How can a small helical protein grip a surface with so little exposed hydrocarbon? The site on bacterial 6-carboxy-5,6,7,8-tetrahydropterin synthase is mostly strands and loops, with histidines, charged side chains and backbone groups that a binder must compete with water to reach.

Target sequence: MAAIYTLKILTDFASAHTLRDYPGECRRMHGHNWKLEVEVTAHVLDQQGMAMDFKAIKENARNLCAQLDHRYLNDIPPFDQINPTAENLAAFFYRGLSEKLNNERARVSAITLWETERACVRYTEDQQQ

Starting binder, 65 residues: PSEEDRKENRELLRQIIKVLGGIEEKLEELEKNGRLSEEEMESLINLIDIAYQMIIRLIKRIRAQ

Modelled complex:
């Protein structure tokens, strides 16, 4: 049996968004306090017994959130071209954080993005062989 | 302020105006329907807070220039 280590950090940001091409009232602007959960998974630890520094995970997540925080998302690339749905935002965070954090021992394994305190998207990608 | 500062300030102002427009639409809905759902009311409050923080950010940028 092999160990799996999953690290998780939580952070948040607030933004306004509109979902384009919905009929009627569905197009109205909405403001959300988004909660972002970042999962990093490792199978081995370094010589100090760590998978990844939590501070590094949190700082990179906060930096990416700052690009969206207290803004109207529809004016910020890529959301000026695709709808800023919870699904598309989760993918944005997954790919952006993977670029910053992934290394030989540990990888971003999931993003969970809460649109409200009761509804979220969990985004993962299948690993390629 | 530099040309880049002026561009960024105008963009922030444009976003403030857009969010204020969204707030106005929700208040018109409230007037016409007499109420908003709990989720719509929370969304309205969040939009007001977002607009407030955008305005604060613009003030800080202008003071720093």
């Amino acid at each position: 049996m092999a160990a799996i280590y999953t690290l998780k950090i939580l952070t948040d940001f607030a933004s306004a968004h509109t979902l384009r091409d919905y009929p009627g009232e569905c197009r109205r602007m909405h403001g959300h306090n988004w909660k972002l959960e970042v999962e990093v998974t490792a199978h081995v630890l370094d010589q100090q017994g760590m998978a990844m520094d939590f501070k590094a995970i949190k700082e990179n997540a906060r930096n990416l959130c700052a690009q969206l925080d207290h803004r109207y998302l529809n004016d910020i690339p890529p959301f000026d071209q695709i709808n800023p749905t919870a699904e598309n935002l989760a993918a944005f965070f997954y790919r952006g954080l993977s670029e910053k954090l992934n290394n030989e021992r540990a990888r971003v394994s999931a993003i969970t993005l809460w649109e409200t305190e009761r509804a979220c998207v969990r985004y993962t990608e299948d690993q390629q062989q | 302020p530099s040309e880049e500062d002026r561009k960024e300030n105008r963009e922030l102002l444009r976003q403030i105006i857009k969010v204020l427009g969204g707030i106005e639409e929700k208040l018109e809905e409230l007037e016409k329907n007499g109420r908003l759902s709990e989720e719509e009311m929370e969304s309205l409050i969040n939009l007001i807070d977002i607009a407030y923080q955008m305005i604060i950010r613009l003030i800080k940028r202008i003071r720093a220039q």

The binder's first helix met target R28, M29, Y72 and D75, while its second ran across target A14 to A16, M29 to G31, N33, H70 and R71. All structures and binding changes here were computed, not measured in the lab. Each mutant was built on the best design so far, the incumbent, and compared with it.

## Mutant 1

Let's talk about E40->T. It left predicted binding about the same. Neither side chain at this second-helix position kept a lasting contact with the target, so there was apparently little to lose. E40 stayed.

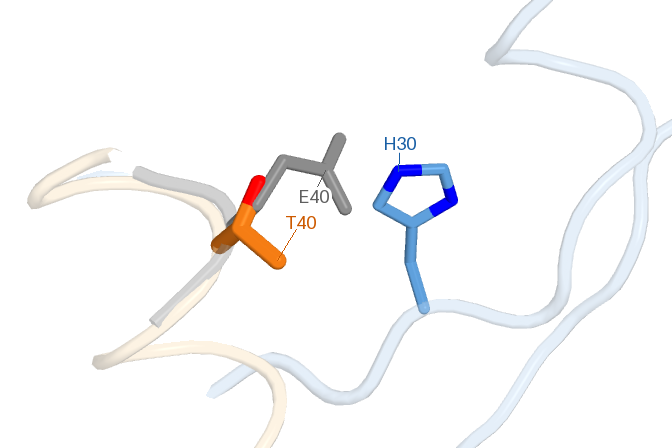
E40->T near target H30, with the old side chain gray, the new one orange and target residues blue. The close-ups each come from a single predicted structure, whose polar contacts are dashed; a bond that most other predictions lack is treated as absent in the text.

## Mutant 2

After I50->V, the binder was predicted to hold on about as tightly as the incumbent. Binder I50 lay against target A14, S15, A16 and H70. Valine, one carbon smaller, traded A16 for R71, while binder Q15 lost its hydrogen bond to the target Y72 backbone. A compact, branched hydrocarbon seemed sufficient, but I50 was retained.

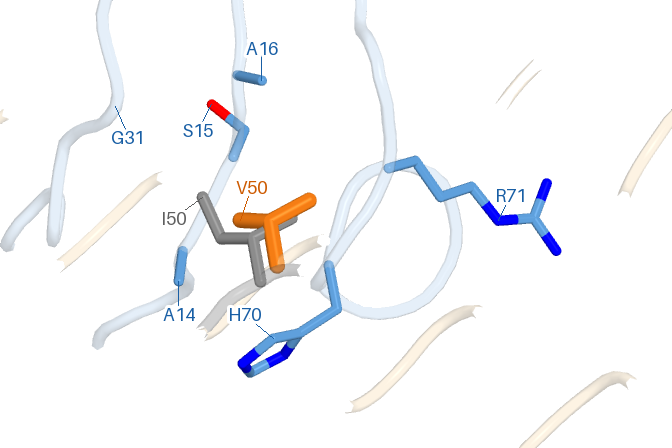
I50->V with target A14, S15, A16, H70 and R71.

## Mutant 3

In a word, the prediction for P1->M + G21->E + Q53->E was neutral. Binder positions 1 and 21 stayed off the interface. E53 rested against target H70 just as the similarly shaped glutamine had, and binder R57 gained a hydrogen bond to that histidine's backbone. None of the mutations was kept.

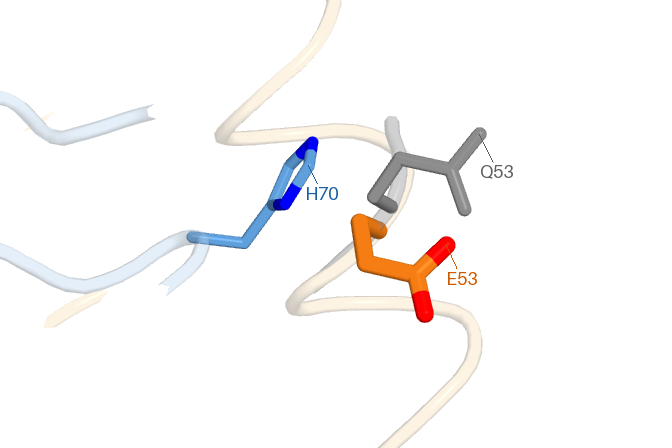
Q53->E beside target H70.

## Mutant 4

Consider K26->Y, which improved predicted binding. The lysine, on the first helix, had only grazed target M29 and H30. Tyrosine lay against target R28 and hydrogen-bonded to the M29 backbone, and binder E40 gained a salt bridge to R28. An aromatic ring with a hydroxyl plausibly suited this arginine-bearing loop better than another positive charge. This mutant became the incumbent.

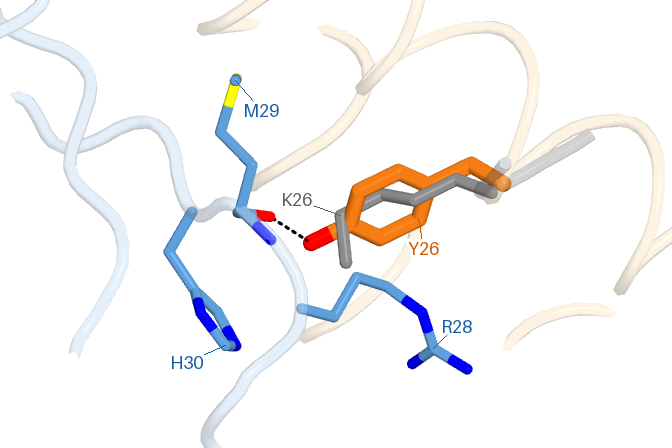
K26->Y with target R28, M29 and H30.

## Mutant 5

After I50->V, now alongside Y26, the modelled grip was about as tight as the incumbent's. Valine again gave up target A16, and binder Q15 again lost its bond to the target Y72 backbone. A new contact between binder N46 and target H32 may have compensated. I50 remained.

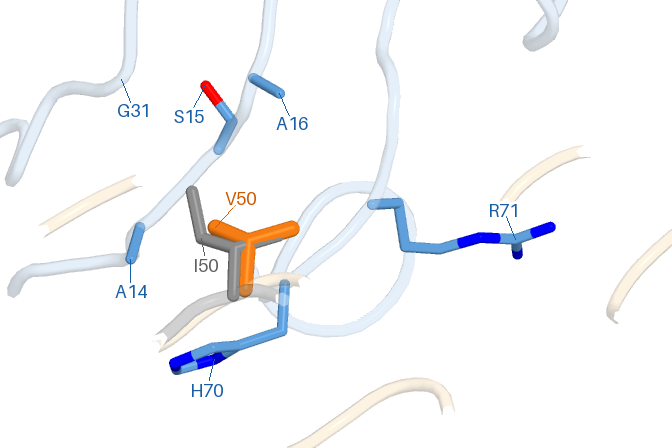
I50->V with target A14, S15, A16, G31 and H70.

## Mutant 6

The one-word prediction for Q15->E was better. Glutamate preserved this first-helix position's hydrogen bond to the target Y72 backbone, nestled against R71 and Y72, and formed a salt bridge with R71. That attraction apparently outweighed the nearby negative charge of target D75. E15 joined Y26 in the incumbent.

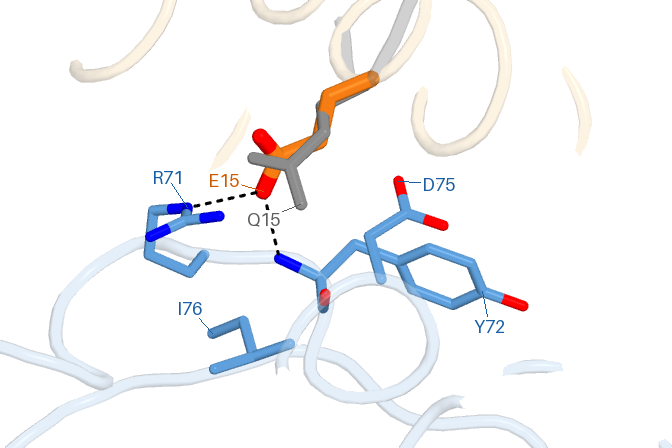
Q15->E with target R71, Y72 and D75.

## Mutant 7

Now take I50->Y, which hurt predicted binding badly. Tyrosine exchanged target A16 for G31 and hydrogen-bonded to target N33 and the H32 backbone. But binder N46 lost its bond to target N33, binder D49 its bond to target H70, and binder L47 its contact with target H30. The large ring probably made its contacts at its neighbours' expense, and it was discarded.

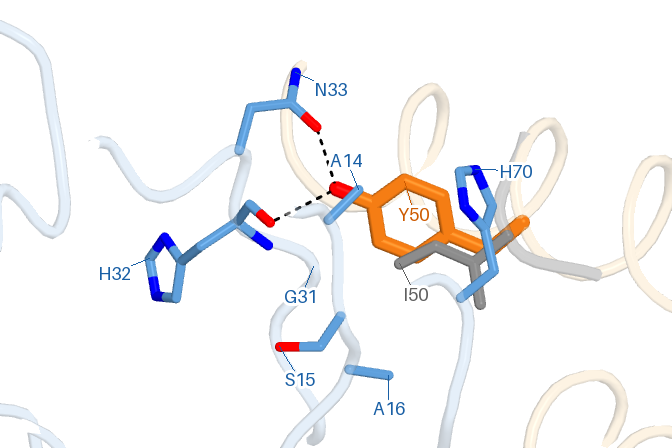
I50->Y with target A14 to A16, G31 to N33 and H70.

## Mutant 8

After Y26->D + S43->Y + R57->G, the binder was expected to hold on far more loosely than the incumbent. It could not be placed reliably, so its new contacts were unknown. Previously, binder Y26, S43 and R57 had bonded to the backbone of target M29, G31 and H70, respectively. Losing a ring, crowding a serine's position or putting glycine in a helix could each have been costly. All were dropped.

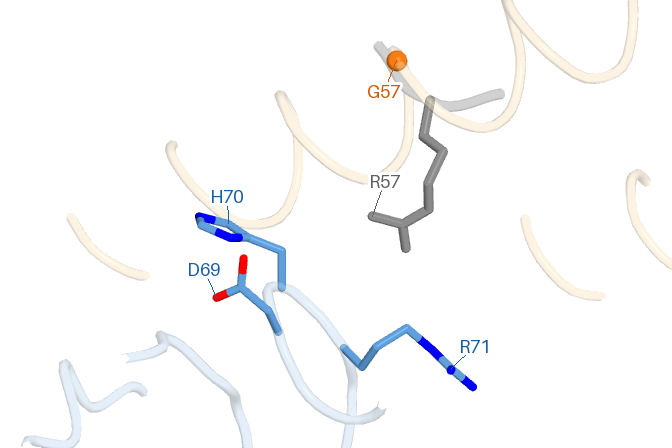
R57->G overlaid on the incumbent's pose, with target D69, H70 and R71.

## Mutant 9

Summed up briefly, the prediction for E11->K was much worse. No trustworthy complex emerged, although binder E11, on the first helix, had made no persistent target contact. Reversing a charge can alter long-range electrostatics or helix stability, but the contacts did not explain this result. E11 stayed.

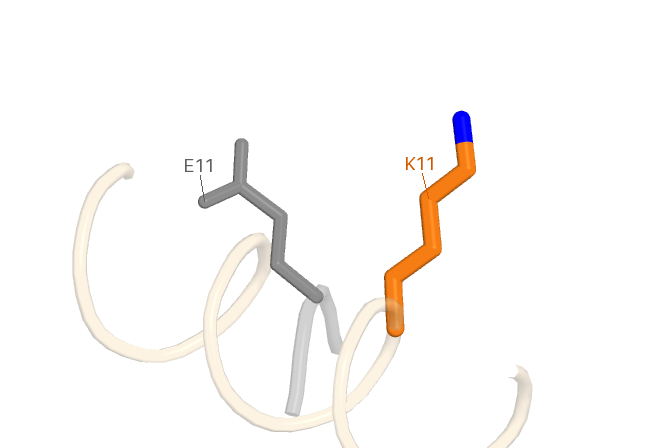
E11->K overlaid on the incumbent's pose, with no target residue close enough to draw.

## Mutant 10

Let's turn to E11->A + E15->Q + S43->N. Together they weakened predicted binding. Binder A11 stayed clear of the target, and N43 kept the bond to the target G31 backbone while also touching H30. Q15 still bonded to the target Y72 backbone but lacked the R71 salt bridge. That loss was a likely contributor, given mutant 6, although the other mutations could have shared the blame. The incumbent stood.

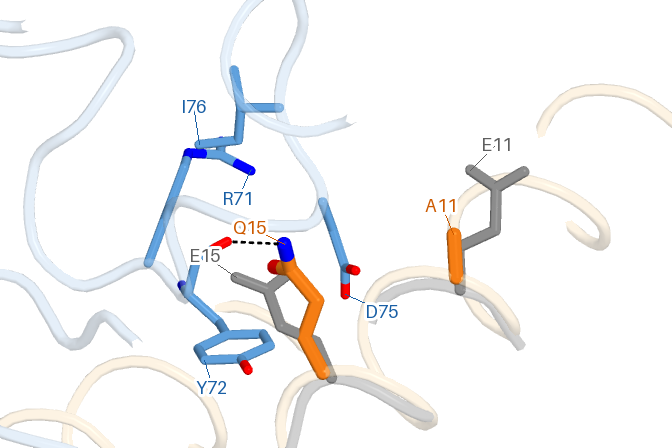
E15->Q + E11->A with target R71, Y72 and D75.

## Mutant 11

After V19->M + G22->L + I50->Q, the computed hold was far looser than the incumbent's. The binding arrangement became too uncertain to read. Binder V19 had touched target M29, and G22 had skimmed it, so larger side chains may have crowded that loop. Glutamine also put a polar group where I50 had covered the target strand. The causes could not be separated, and nothing was kept.

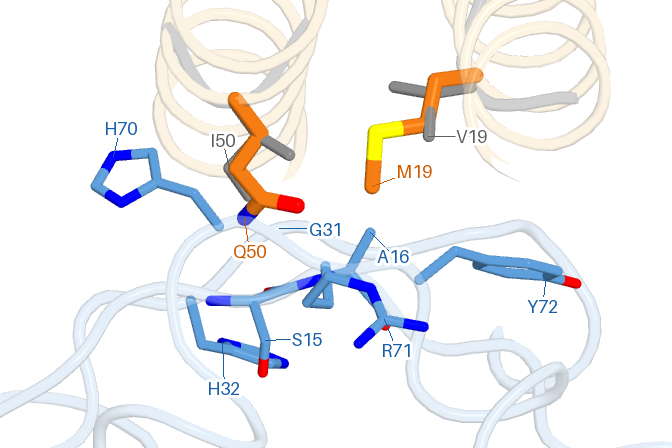
I50->Q + V19->M overlaid on the incumbent's pose, with target S15, A16, H70, R71 and Y72.

## Mutant 12

For G21->E alone, the predicted verdict was neutral. Glutamate generally suits a helix better than glycine, but neither engaged the target from this first-helix position. The incumbent kept G21.

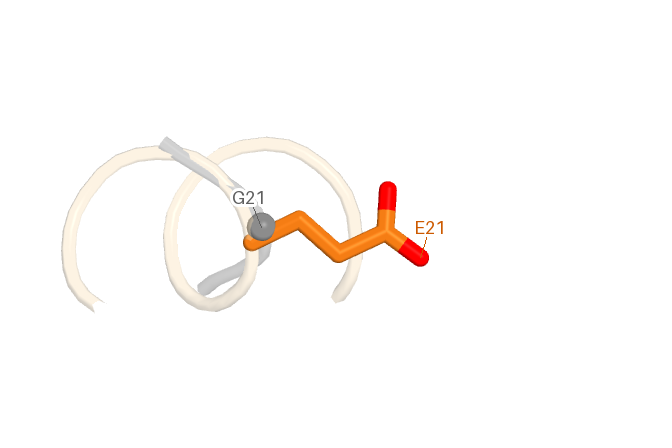
G21->E, with no target residue near enough to show.

## Mutant 13

Next come E25->N + E29->Q + K60->R, which strengthened predicted binding. Binder E25 had only brushed target R28, whereas N25 hydrogen-bonded to it through both backbone and side chain. Binder Q29 replaced a salt bridge to R28 with a hydrogen bond, and position 60 remained out of contact. With binder E40 already supplying a countercharge, neutral amides may have surrounded the arginine with less mutual repulsion. No mutation could claim the gain alone, and all three entered the incumbent.

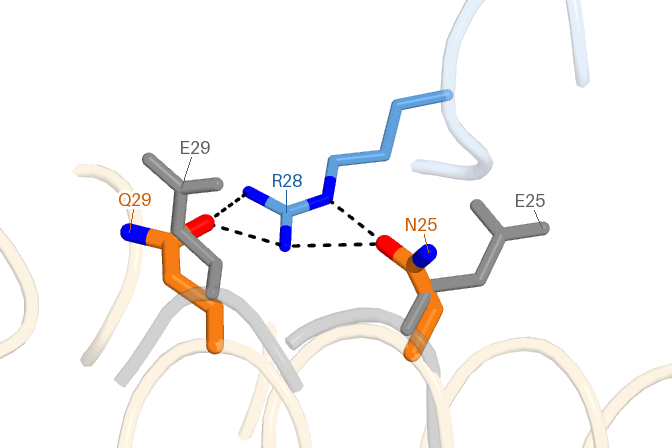
E25->N + E29->Q around target R28.

## Mutant 14

After Q29->D + S43->T + D49->Y, the binder was predicted to hold on more loosely than the incumbent. Binder D29 made a salt bridge with target R28, and binder R57 gained bonds to the target D69 and H70 backbone. However, T43 touched target H30 without serine's bond to G31, and Y49 lost aspartate's bond to target H70. Binder N46 also let go of target N33, and binder L47 of target A16. The second helix's losses seemed to outweigh the gains, so the mutant was set aside.

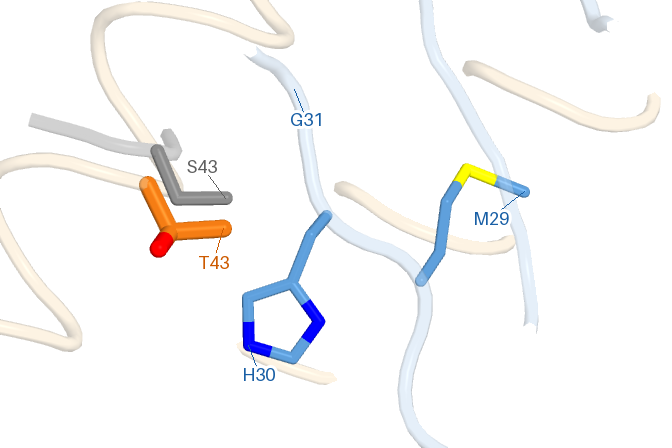
S43->T with target M29, H30 and G31.

## Mutant 15

In short, E15->Q + E24->F + N25->E was predicted to be much worse. Binder Q15 touched target D75 but lost its links to R71 and Y72. Binder E25 hardly reached target R28 and sat near the like charge of binder E40, while F24 made no stable target contact. Binder R57 gained a bond to the target H70 backbone, but weakening both ends of the first helix's interface probably mattered more. None was carried forward.

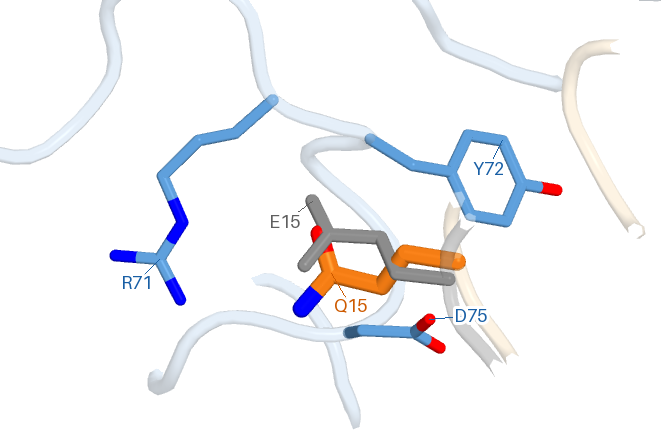
E15->Q with target R71, Y72 and D75.

## Mutant 16

Let's look at M54->Q, which reduced predicted binding. The methionine, on the second helix, had only lightly touched target H70, and glutamine added a hydrogen bond to its backbone. The contacts did not explain the decline, though the cost of stripping water from an amide may have exceeded the bond's worth. M54 stayed.

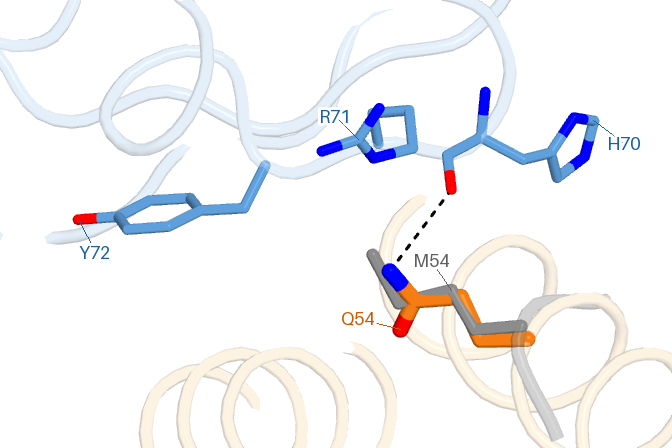
M54->Q with target H70, R71 and Y72.

## What the target asked of a binder

The best design was mutant 13, carrying Q15->E + E25->N + K26->Y + E29->Q + K60->R. Its modelled interface was confident, and its predicted binding was far better than the starting binder's.

Final sequence: PSEEDRKENRELLREIIKVLGGIENYLEQLEKNGRLSEEEMESLINLIDIAYQMIIRLIRRIRAQ

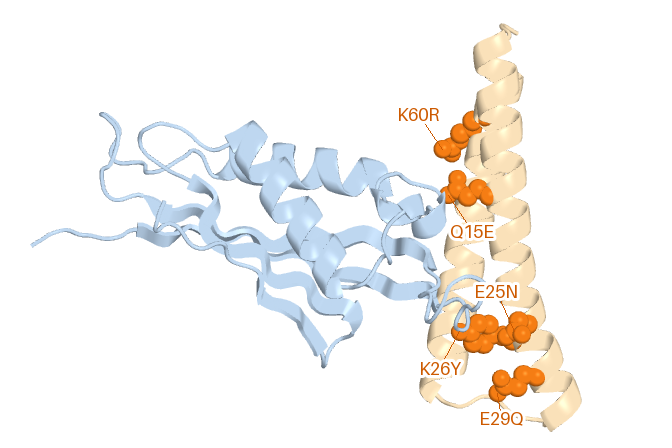
The final complex, with the target pale blue, the binder pale orange and side chains that differ from the start as orange spheres.

On the binder's first helix, the predictions favored glutamate at 15 to pair with target R71, and tyrosine at 26 to meet target R28 and the M29 backbone. Amides at 25 and 29 suited R28 as a set, alongside binder E40. Binder K18 supplied a countercharge for target D75.

On the second helix, they favored a compact hydrophobic residue at 50, isoleucine or valine, with L47 nearby covering target A16 and M29 to G31. Small polar side chains completed this patch, with binder S43 and N46 bonding to the target G31 backbone, N46 to target N33, and binder D49 to target H70.

The predictions argued against tyrosine at 50, glutamine at 54 and lysine at 11, and less conclusively against enlarging 19, 22, 43 or 49, which changed only in combinations. Above all, they favored new contacts that left the neighbouring ones intact.